Designing a minibinder against a BrnT family toxin

A tyrosine on one of the target's strands offered a binder both an aromatic ring to lean on and a hydroxyl for hydrogen bonding. The target was a BrnT family toxin from Enterobacterales, and its partner was a helical minibinder of 68 residues.

Target sequence: MDICYDPDKDVKNRRKHGYSLADSALLDWDEMVVYEDNRQPFDEIRLIGLTYGLARLGNRIFSVCFTEHEEVYRIISLRLATRKEIQRYAET

Starting binder: NEEKEEARKMRQATKEIRQLKDEAESEEEFAKRAKEIIEKYGVESPDMGLIAYFIFEHFVELLKKRSQ

Modelled complex:
């Protein structure tokens, strides 16, 4: 699995949420709950993943927004999950 | 390392608590066994608590449907 991201979005994510988009490499991708982000009309399919953080991210549920193309995951945003998202993770 | 192992324990506890929805026959049994699972793995945290709470609420809904 390869990860990439836009450096400008990385700066914005760090400012807004306190996490680098590179921190997505520390997520538990194997046990992620994934669904499509249908909230906006985009030219590409965006995915939302809910899962545990590993290593220094540990003990919390994260929400990652990303796209996938040719086995590369482009990370759009990364933040702690909301209460509703934790509920979705738990019920799936 | 210790942080990676902790995350693995939380994931495993979550899997076992989800399985309780199929195994437990009462709210009391679910609550007792879920607490035991969390204690077994040593993973008490705010997010683990919320996860267990939401799974319990879903279990309660399933029990109500089974009694109809």
């Amino acid at each position: 699995m390869d990860i990439c991201y836009d450096p400008d979005k990385d700066v914005k994510n760090r400012r807004k949420h306190g996490y680098s988009l590179a921190d997505s490499a520390l997520l538990d991708w194997d046990e992620m709950v994934v669904y499509e982000d249908n909230r906006q009309p985009f030219d590409e399919i965006r995915l939302i993943g809910l899962t545990y953080g590993l290593a220094r991210l540990g003990n919390r549920i994260f929400s990652v927004c990303f796209t996938e193309h040719e086995e590369v995951y482009r990370i759009i945003s990364l933040r702690l999950a909301t209460r509703k998202e934790i509920q979705r993770y738990a019920e799936t | 390392n210790e942080e990676k192992e902790e995350a693995r324990k939380m994931r495993q506890a979550t899997k076992e608590i989800r399985q309780l929805k199929d195994e437990a026959e009462s709210e009391e049994e679910f609550a007792k066994r879920a607490k035991e699972i969390i204690e077994k793995y040593g993973v008490e945290s705010p997010d683990m608590g919320l996860i267990a709470y939401f799974i319990f609420e879903h279990f309660v809904e399933l029990l109500k449907k089974r009694s109809q």

Every complex described here was a computed model, and every binding outcome a prediction drawn from such models rather than a measurement.

At the start, the binder's first helix ran past that tyrosine, Tyr52, and the target's acidic loop residues Asp28 and Glu31. Its third helix met the target's Arg60 and Ile61 and a helical stretch from Arg83 to Ala90. Each design was made from the best one so far, the incumbent, and compared with it. All mutations were in the binder.

1. E3D+A7D+T14D+R18P came out behind the starting design in the prediction. In the first helix, Glu3 and Ala7 had touched the target's Ala55 and Leu54, while Thr14 had hydrogen-bonded to its Tyr52 and Arg18 to its backbone at Tyr89 and Ala90. The variant could not be placed reliably. Proline and aspartate both suit helices poorly, which may have contributed.

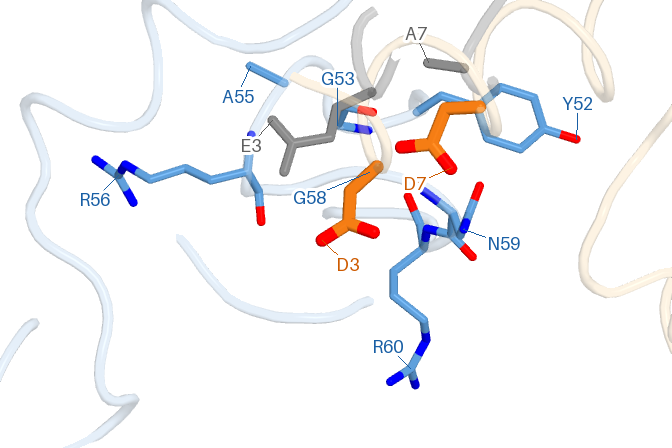
A7D and E3D are laid onto the earlier pose near target Tyr52, Ala55 and Asn59, with old side chains gray, new ones orange and target residues blue. In every panel, a dashed line is a polar contact in that particular model; the text counts only contacts that most of the models share.

2. R11H came out far ahead in the prediction and became the incumbent. Arginine at this first-helix position had formed salt bridges with the target's Asp28 and Glu31. Histidine gave those up but still rested against target Glu31 and Tyr52, and the backbone of binder Met10 gained a hydrogen bond to that tyrosine. Perhaps the more compact side chain let the helix settle better.

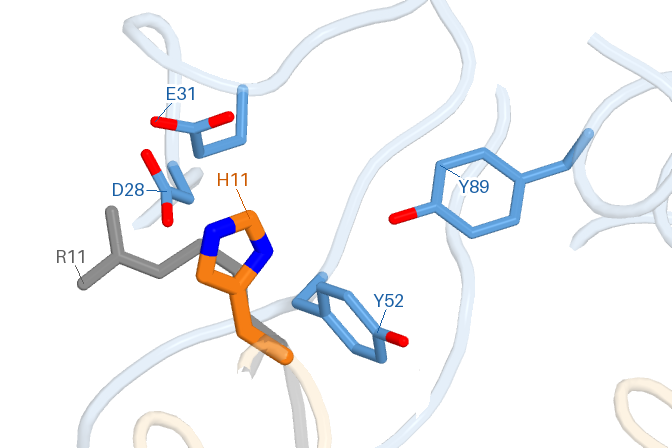
R11H is shown with target Asp28, Glu31, Tyr52 and Tyr89.

3. The prediction put E3L+E6K+T14M+F54A far behind, with no dependable binding arrangement. Binder Glu3 and Glu6 had met the target's Ala55, Arg56 and Asn59 between them. Methionine lacked the hydroxyl that Thr14 had offered target Tyr52, and alanine lacked the ring that Phe54, in the third helix, had laid across target Arg83, Ile86 and Gln87. Any of these changes could have mattered.

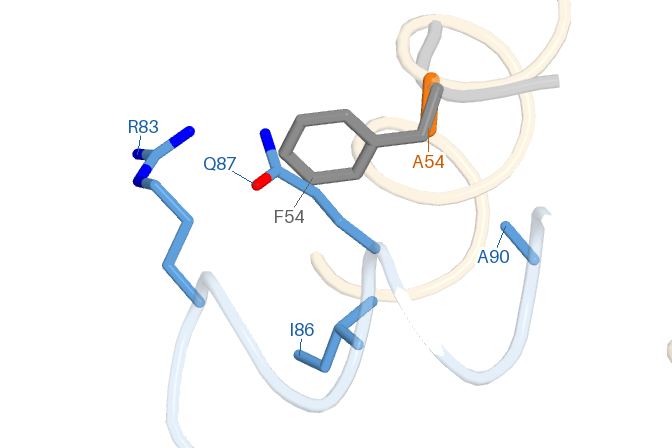
F54A appears beside target Arg83, Ile86, Gln87 and Ala90.

4. D47Q+H58N, both in the third helix, came out behind. Binder Asp47 had made a salt bridge to the target's Arg60 and a hydrogen bond to its Ile61 backbone, whereas glutamine merely touched Ile61. Hydrogen bonds to target Tyr52 and Asn59 also disappeared. Since Asn58 kept histidine's contact with target Glu91, the missing carboxylate seemed the likelier cause.

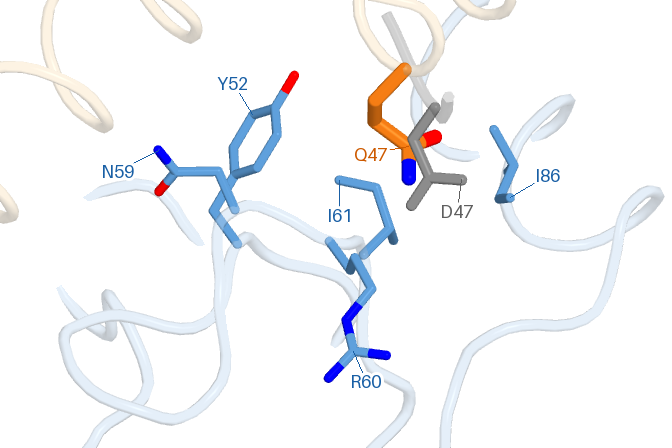
D47Q is drawn with target Asn59, Arg60 and Ile61.

5. With V43S+I51G, the design fell far behind in the prediction and had no trustworthy pose. Val43, in a binder loop, had made no lasting target contact, but Ile51 in the third helix had nestled among the target's Tyr52, Ile61 and Tyr89. Glycine would be expected to leave that hydrophobic patch uncovered and loosen the helix.

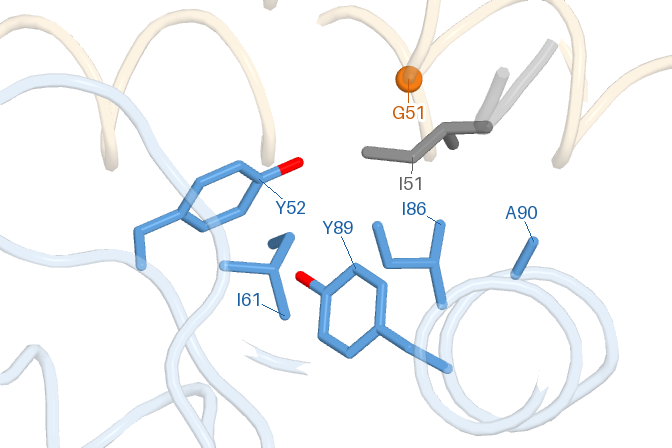
I51G is laid onto the earlier pose among target Tyr52, Ile61 and Tyr89.

6. E6Q+R18I also came out far behind. The incumbent's Glu6 had lain against target Asn59, and its Arg18 had hydrogen-bonded to the backbone of target Tyr89 while touching Thr92. An isoleucine side chain cannot donate that bond, although the variant's placement was too uncertain to show what happened instead.

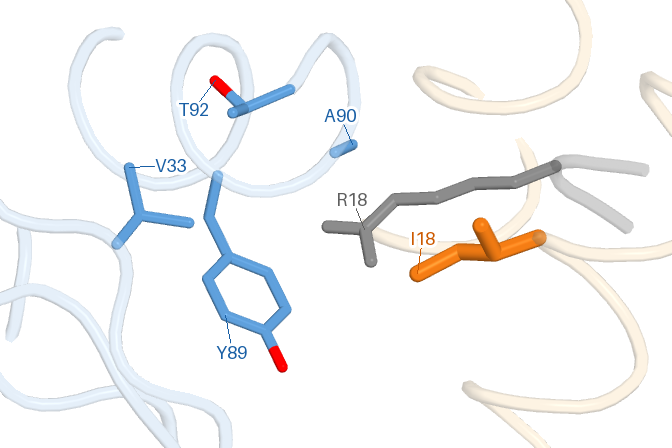
R18I is shown near target Tyr89, Ala90 and Thr92.

7. R18Y, on its own, landed far behind in the prediction. The new tyrosine leaned on the target's Glu91 but did not reproduce arginine's hydrogen bond to the target's Tyr89 backbone. The bond from binder Met10 to target Tyr52 went too. This suggested that arginine's long reach and hydrogen-bond donors suited the backbone carbonyls near the end of the target helix.

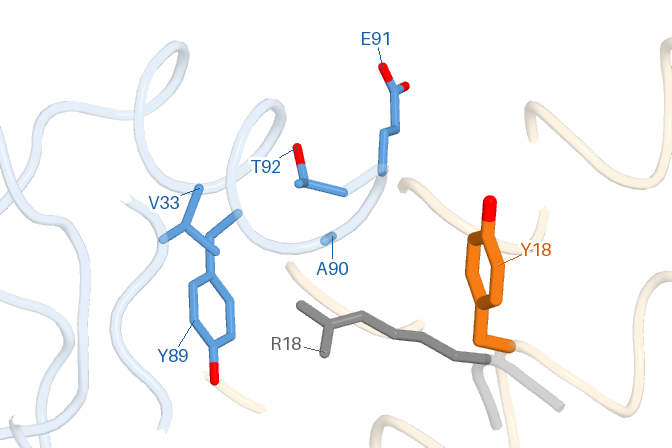
R18Y appears with target Tyr89, Ala90, Glu91 and Thr92.

8. A7I came out about level with the incumbent and was not kept. Alanine in the first helix had reached only the target's Leu54, and isoleucine added its Asp28 and Gly53. However, binder Met10 lost its backbone hydrogen bond to target Tyr52, so the gains and the loss may have cancelled.

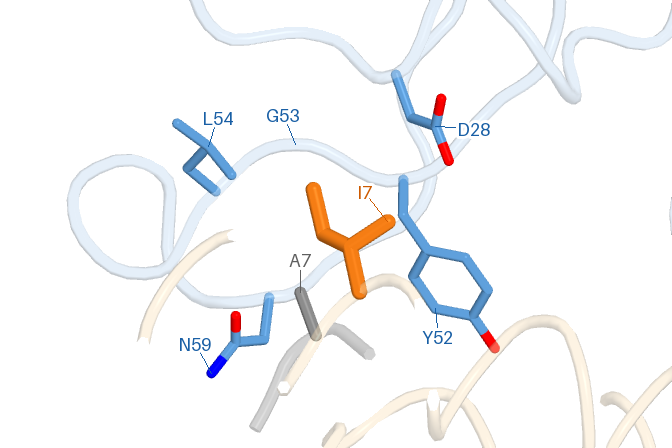
A7I is drawn beside target Asp28, Gly53 and Leu54.

9. M10Q+H58Q moved ahead in the prediction, and both mutations were carried forward. Binder Gln10 stayed against target Tyr52, without methionine's backbone hydrogen bond or its contact with target Asn59. Gln58 touched target Glu91, as histidine had. Elsewhere, binder Glu3 gained a salt bridge to target Arg56. These mixed changes did not clearly explain the improvement.

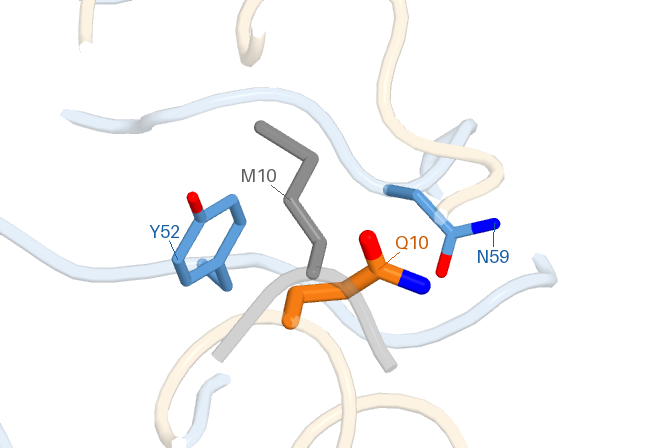
M10Q is shown with target Tyr52 and Asn59.

10. K4R+A7L+T14I+K35Q came out ahead and became the incumbent. Where Ala7 had only grazed the target, leucine fitted against its Asp28, Tyr52 and Leu54. Ile14 gave up threonine's hydrogen bond to target Tyr52, but binder Ser45 gained one, and new bonds joined binder His11 to target Asp28 and the binder's Glu44 backbone to target Asn59. Position 4 remained marginal, and position 35, in the second helix, had no stable contact. Leucine was a plausible contributor, though this design did not isolate it.

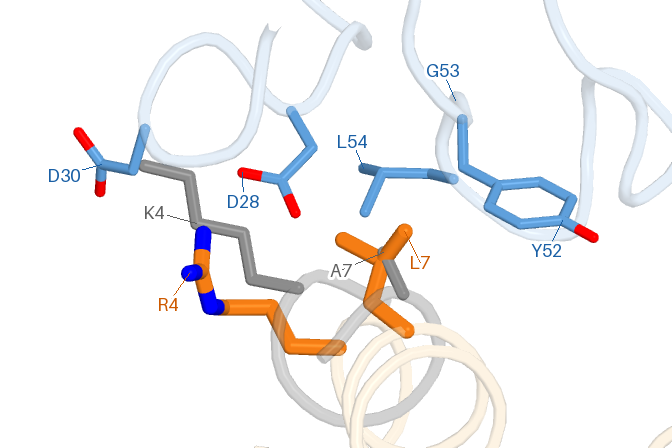
A7L and K4R appear near target Asp28, Tyr52 and Leu54.

11. D47S dropped far behind in the prediction. Serine only brushed the site where aspartate had held a salt bridge to target Arg60 and a hydrogen bond to the target's Ile61 backbone. The neighboring binder loop also lost hydrogen bonds to target Asn59 and Tyr52. Together with the earlier glutamine, this pointed to a need for aspartate's charge and geometry.

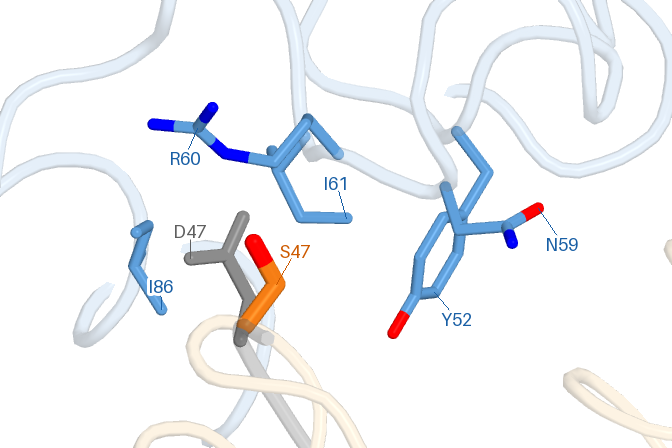
D47S is drawn among target Asn59, Arg60, Ile61 and Ile86.

12. The pair L7H+Q58R came out far behind. Binder His7 kept leucine's contacts with target Tyr52 and Leu54 but lost Asp28. Gln58 had rested on target Glu91 and hydrogen-bonded to its backbone, while arginine found no steady partner despite its complementary charge. With contacts lost on both helices, neither mutation could be singled out.

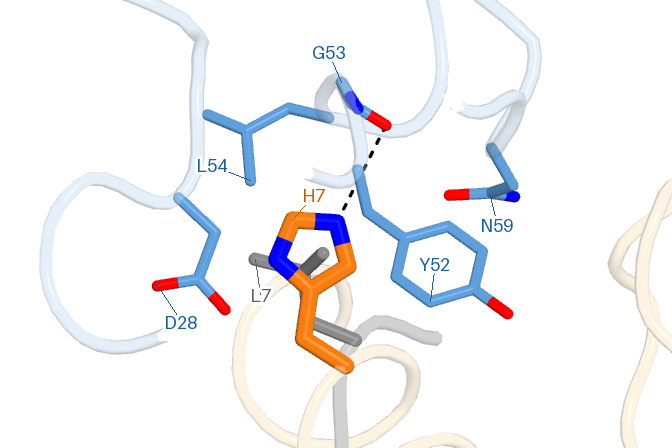
L7H is shown beside target Asp28, Tyr52 and Leu54.

13. The prediction placed E3R+R4K+L7I+I14V far behind. Binder Arg3 still touched target Leu54, Lys4 lost a faint contact, and Val14 stayed as peripheral as isoleucine. Ile7 lacked leucine's contact with target Tyr52, and the hydrogen bonds gained in design 10 vanished, although others formed. Modest substitutions may together have shifted the first helix.

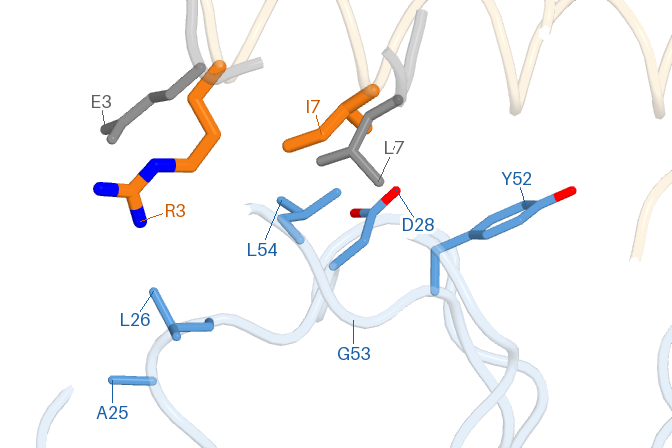
L7I and E3R appear with target Asp28, Tyr52 and Leu54.

14. L7Q came out behind the incumbent. Glutamine retained contact with the target's Asp28 and Leu54, but traded leucine's packing against Tyr52 for a hydrogen bond to that residue's backbone. Binder Gln10 also gained a bond to target Asn59. The added polar contacts apparently did not repay the loss of leucine's nonpolar fit.

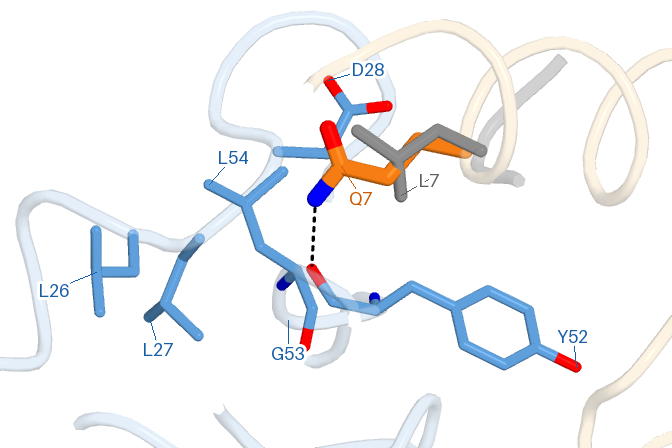
L7Q is drawn near target Asp28, Tyr52, Gly53 and Leu54.

15. F54Y+Q58H finished far behind in the prediction. Binder Phe54 had covered the target's Arg83, Ile86, Gln87 and Ala90, whereas tyrosine met its Tyr89 and Ala90. His58 lost glutamine's hold on target Glu91, and binder Ser45 came away from target Tyr52. The added hydroxyl may have displaced the ring, but its effect could not be separated from that of the histidine.

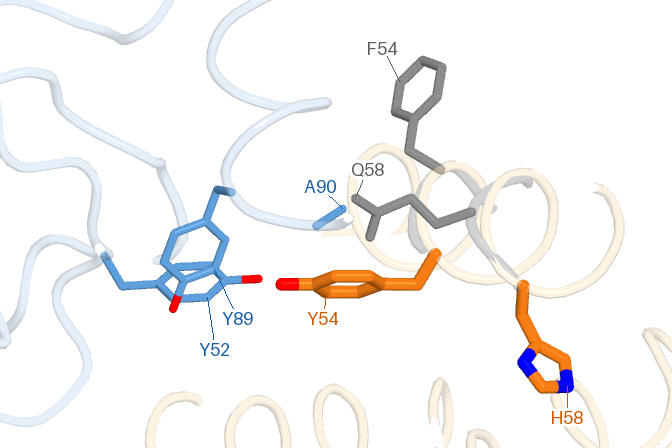
F54Y and Q58H are shown with target Tyr52, Tyr89 and Ala90, the old binder laid onto the new pose.

16. Q10L+F54N came out behind. Binder Leu10 kept the contact with target Tyr52 and added Asn59. Asn54 hydrogen-bonded to target Gln87 but abandoned the rest of the surface under phenylalanine, and bonds to the target's backbone at Ala90 and Glu91 were lost elsewhere. A small polar group was probably a poor replacement for the broad ring.

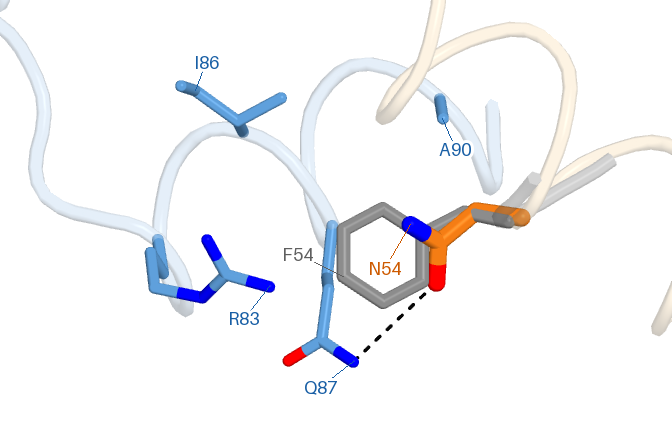
F54N appears alongside target Arg83, Ile86, Gln87 and Ala90.

17. In the prediction, I14T+E44D ended up behind. Thr14, like isoleucine, only skimmed target Tyr52 and Tyr89, and Asp44 in the binder loop preserved the backbone hydrogen bond to target Asn59. The mutated positions therefore explained little. The cost may have been indirect, since binder Ser45 lost both its packing and its hydrogen bond with target Tyr52.

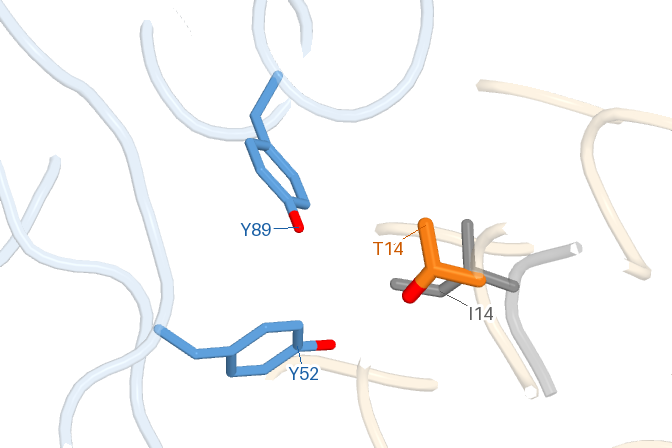
I14T is drawn with target Tyr52 and Tyr89.

18. The single mutation F54E came out behind. Glutamate still reached the target's Gln87 and Ala90, but it lost Arg83 and Ile86 and brought a negative charge close to the target's Glu91. Reduced hydrophobic coverage, possibly with charge repulsion, was a reasonable explanation.

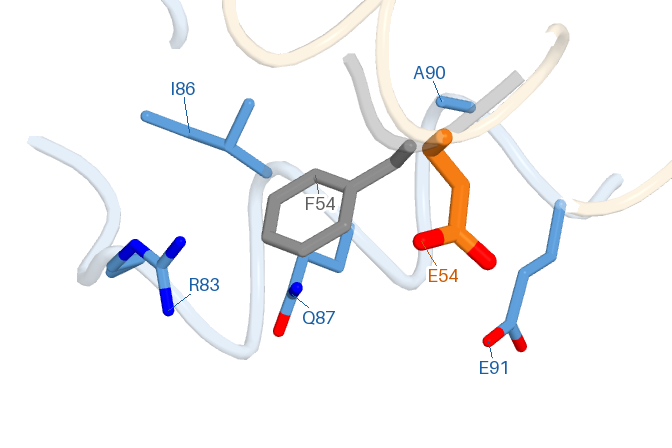
F54E is shown near target Arg83, Ile86, Gln87 and Glu91.

19. I51Y came out far behind in the prediction. The new ring kept isoleucine's contacts with target Tyr89 and Ala90 but lost those with the strand residues Tyr52 and Ile61. The binder loop also shed hydrogen bonds to target Asn59 and Tyr52. Read alongside the glycine variant, this suggested a space suited to a medium-sized aliphatic side chain.

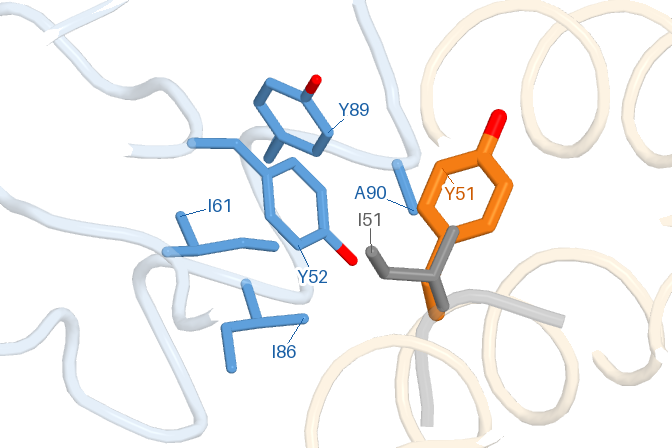
I51Y appears among target Tyr52, Ile61, Tyr89 and Ala90.

The best design overall was design 10, which carried K4R+A7L+M10Q+R11H+T14I+K35Q+H58Q. It came out far ahead of the start in the prediction, and its interface was modelled with confidence.

Final binder: NEEREELRKQHQAIKEIRQLKDEAESEEEFAKRAQEIIEKYGVESPDMGLIAYFIFEQFVELLKKRSQ

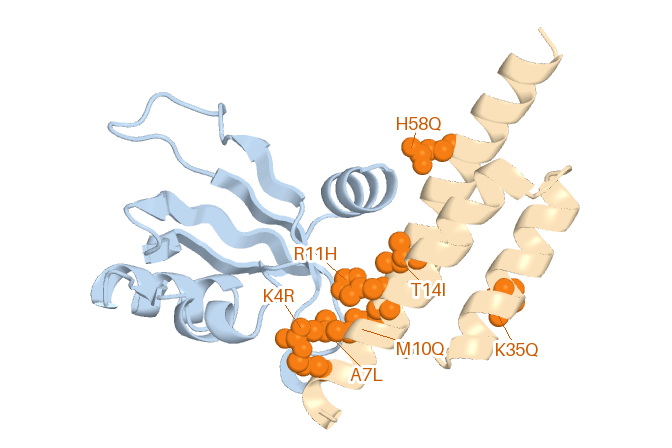
The whole final complex is shown with the target pale blue, the binder pale orange and the side chains that differ from the start as orange spheres.

For this target, the predictions favored a third helix with aspartate at 47 to meet the target's Arg60 and Ile61 backbone, isoleucine at 51 to fit among its Tyr52, Ile61 and Tyr89, and phenylalanine at 54 to lie along its helix. On the binder's first helix, they favored leucine at 7, histidine over arginine at 11, and arginine at 18 to reach the target's backbone. Glutamines at 10 and 58 and isoleucine at 14 belonged to the best design but were never tested alone.

The predictions disfavored removing the charge at binder position 47, placing tyrosine at 18 or 51, and putting polar side chains in place of Leu7 or Phe54. Designs that loosened the binder's Glu44 and Ser45 loop from target Asn59 and Tyr52 also repeatedly fell behind. Extra salt bridges or hydrogen bonds did not by themselves ensure better predicted binding, which appeared to depend on close nonpolar fit around the target's Tyr52 and helix, with polar groups placed where they left that fit intact.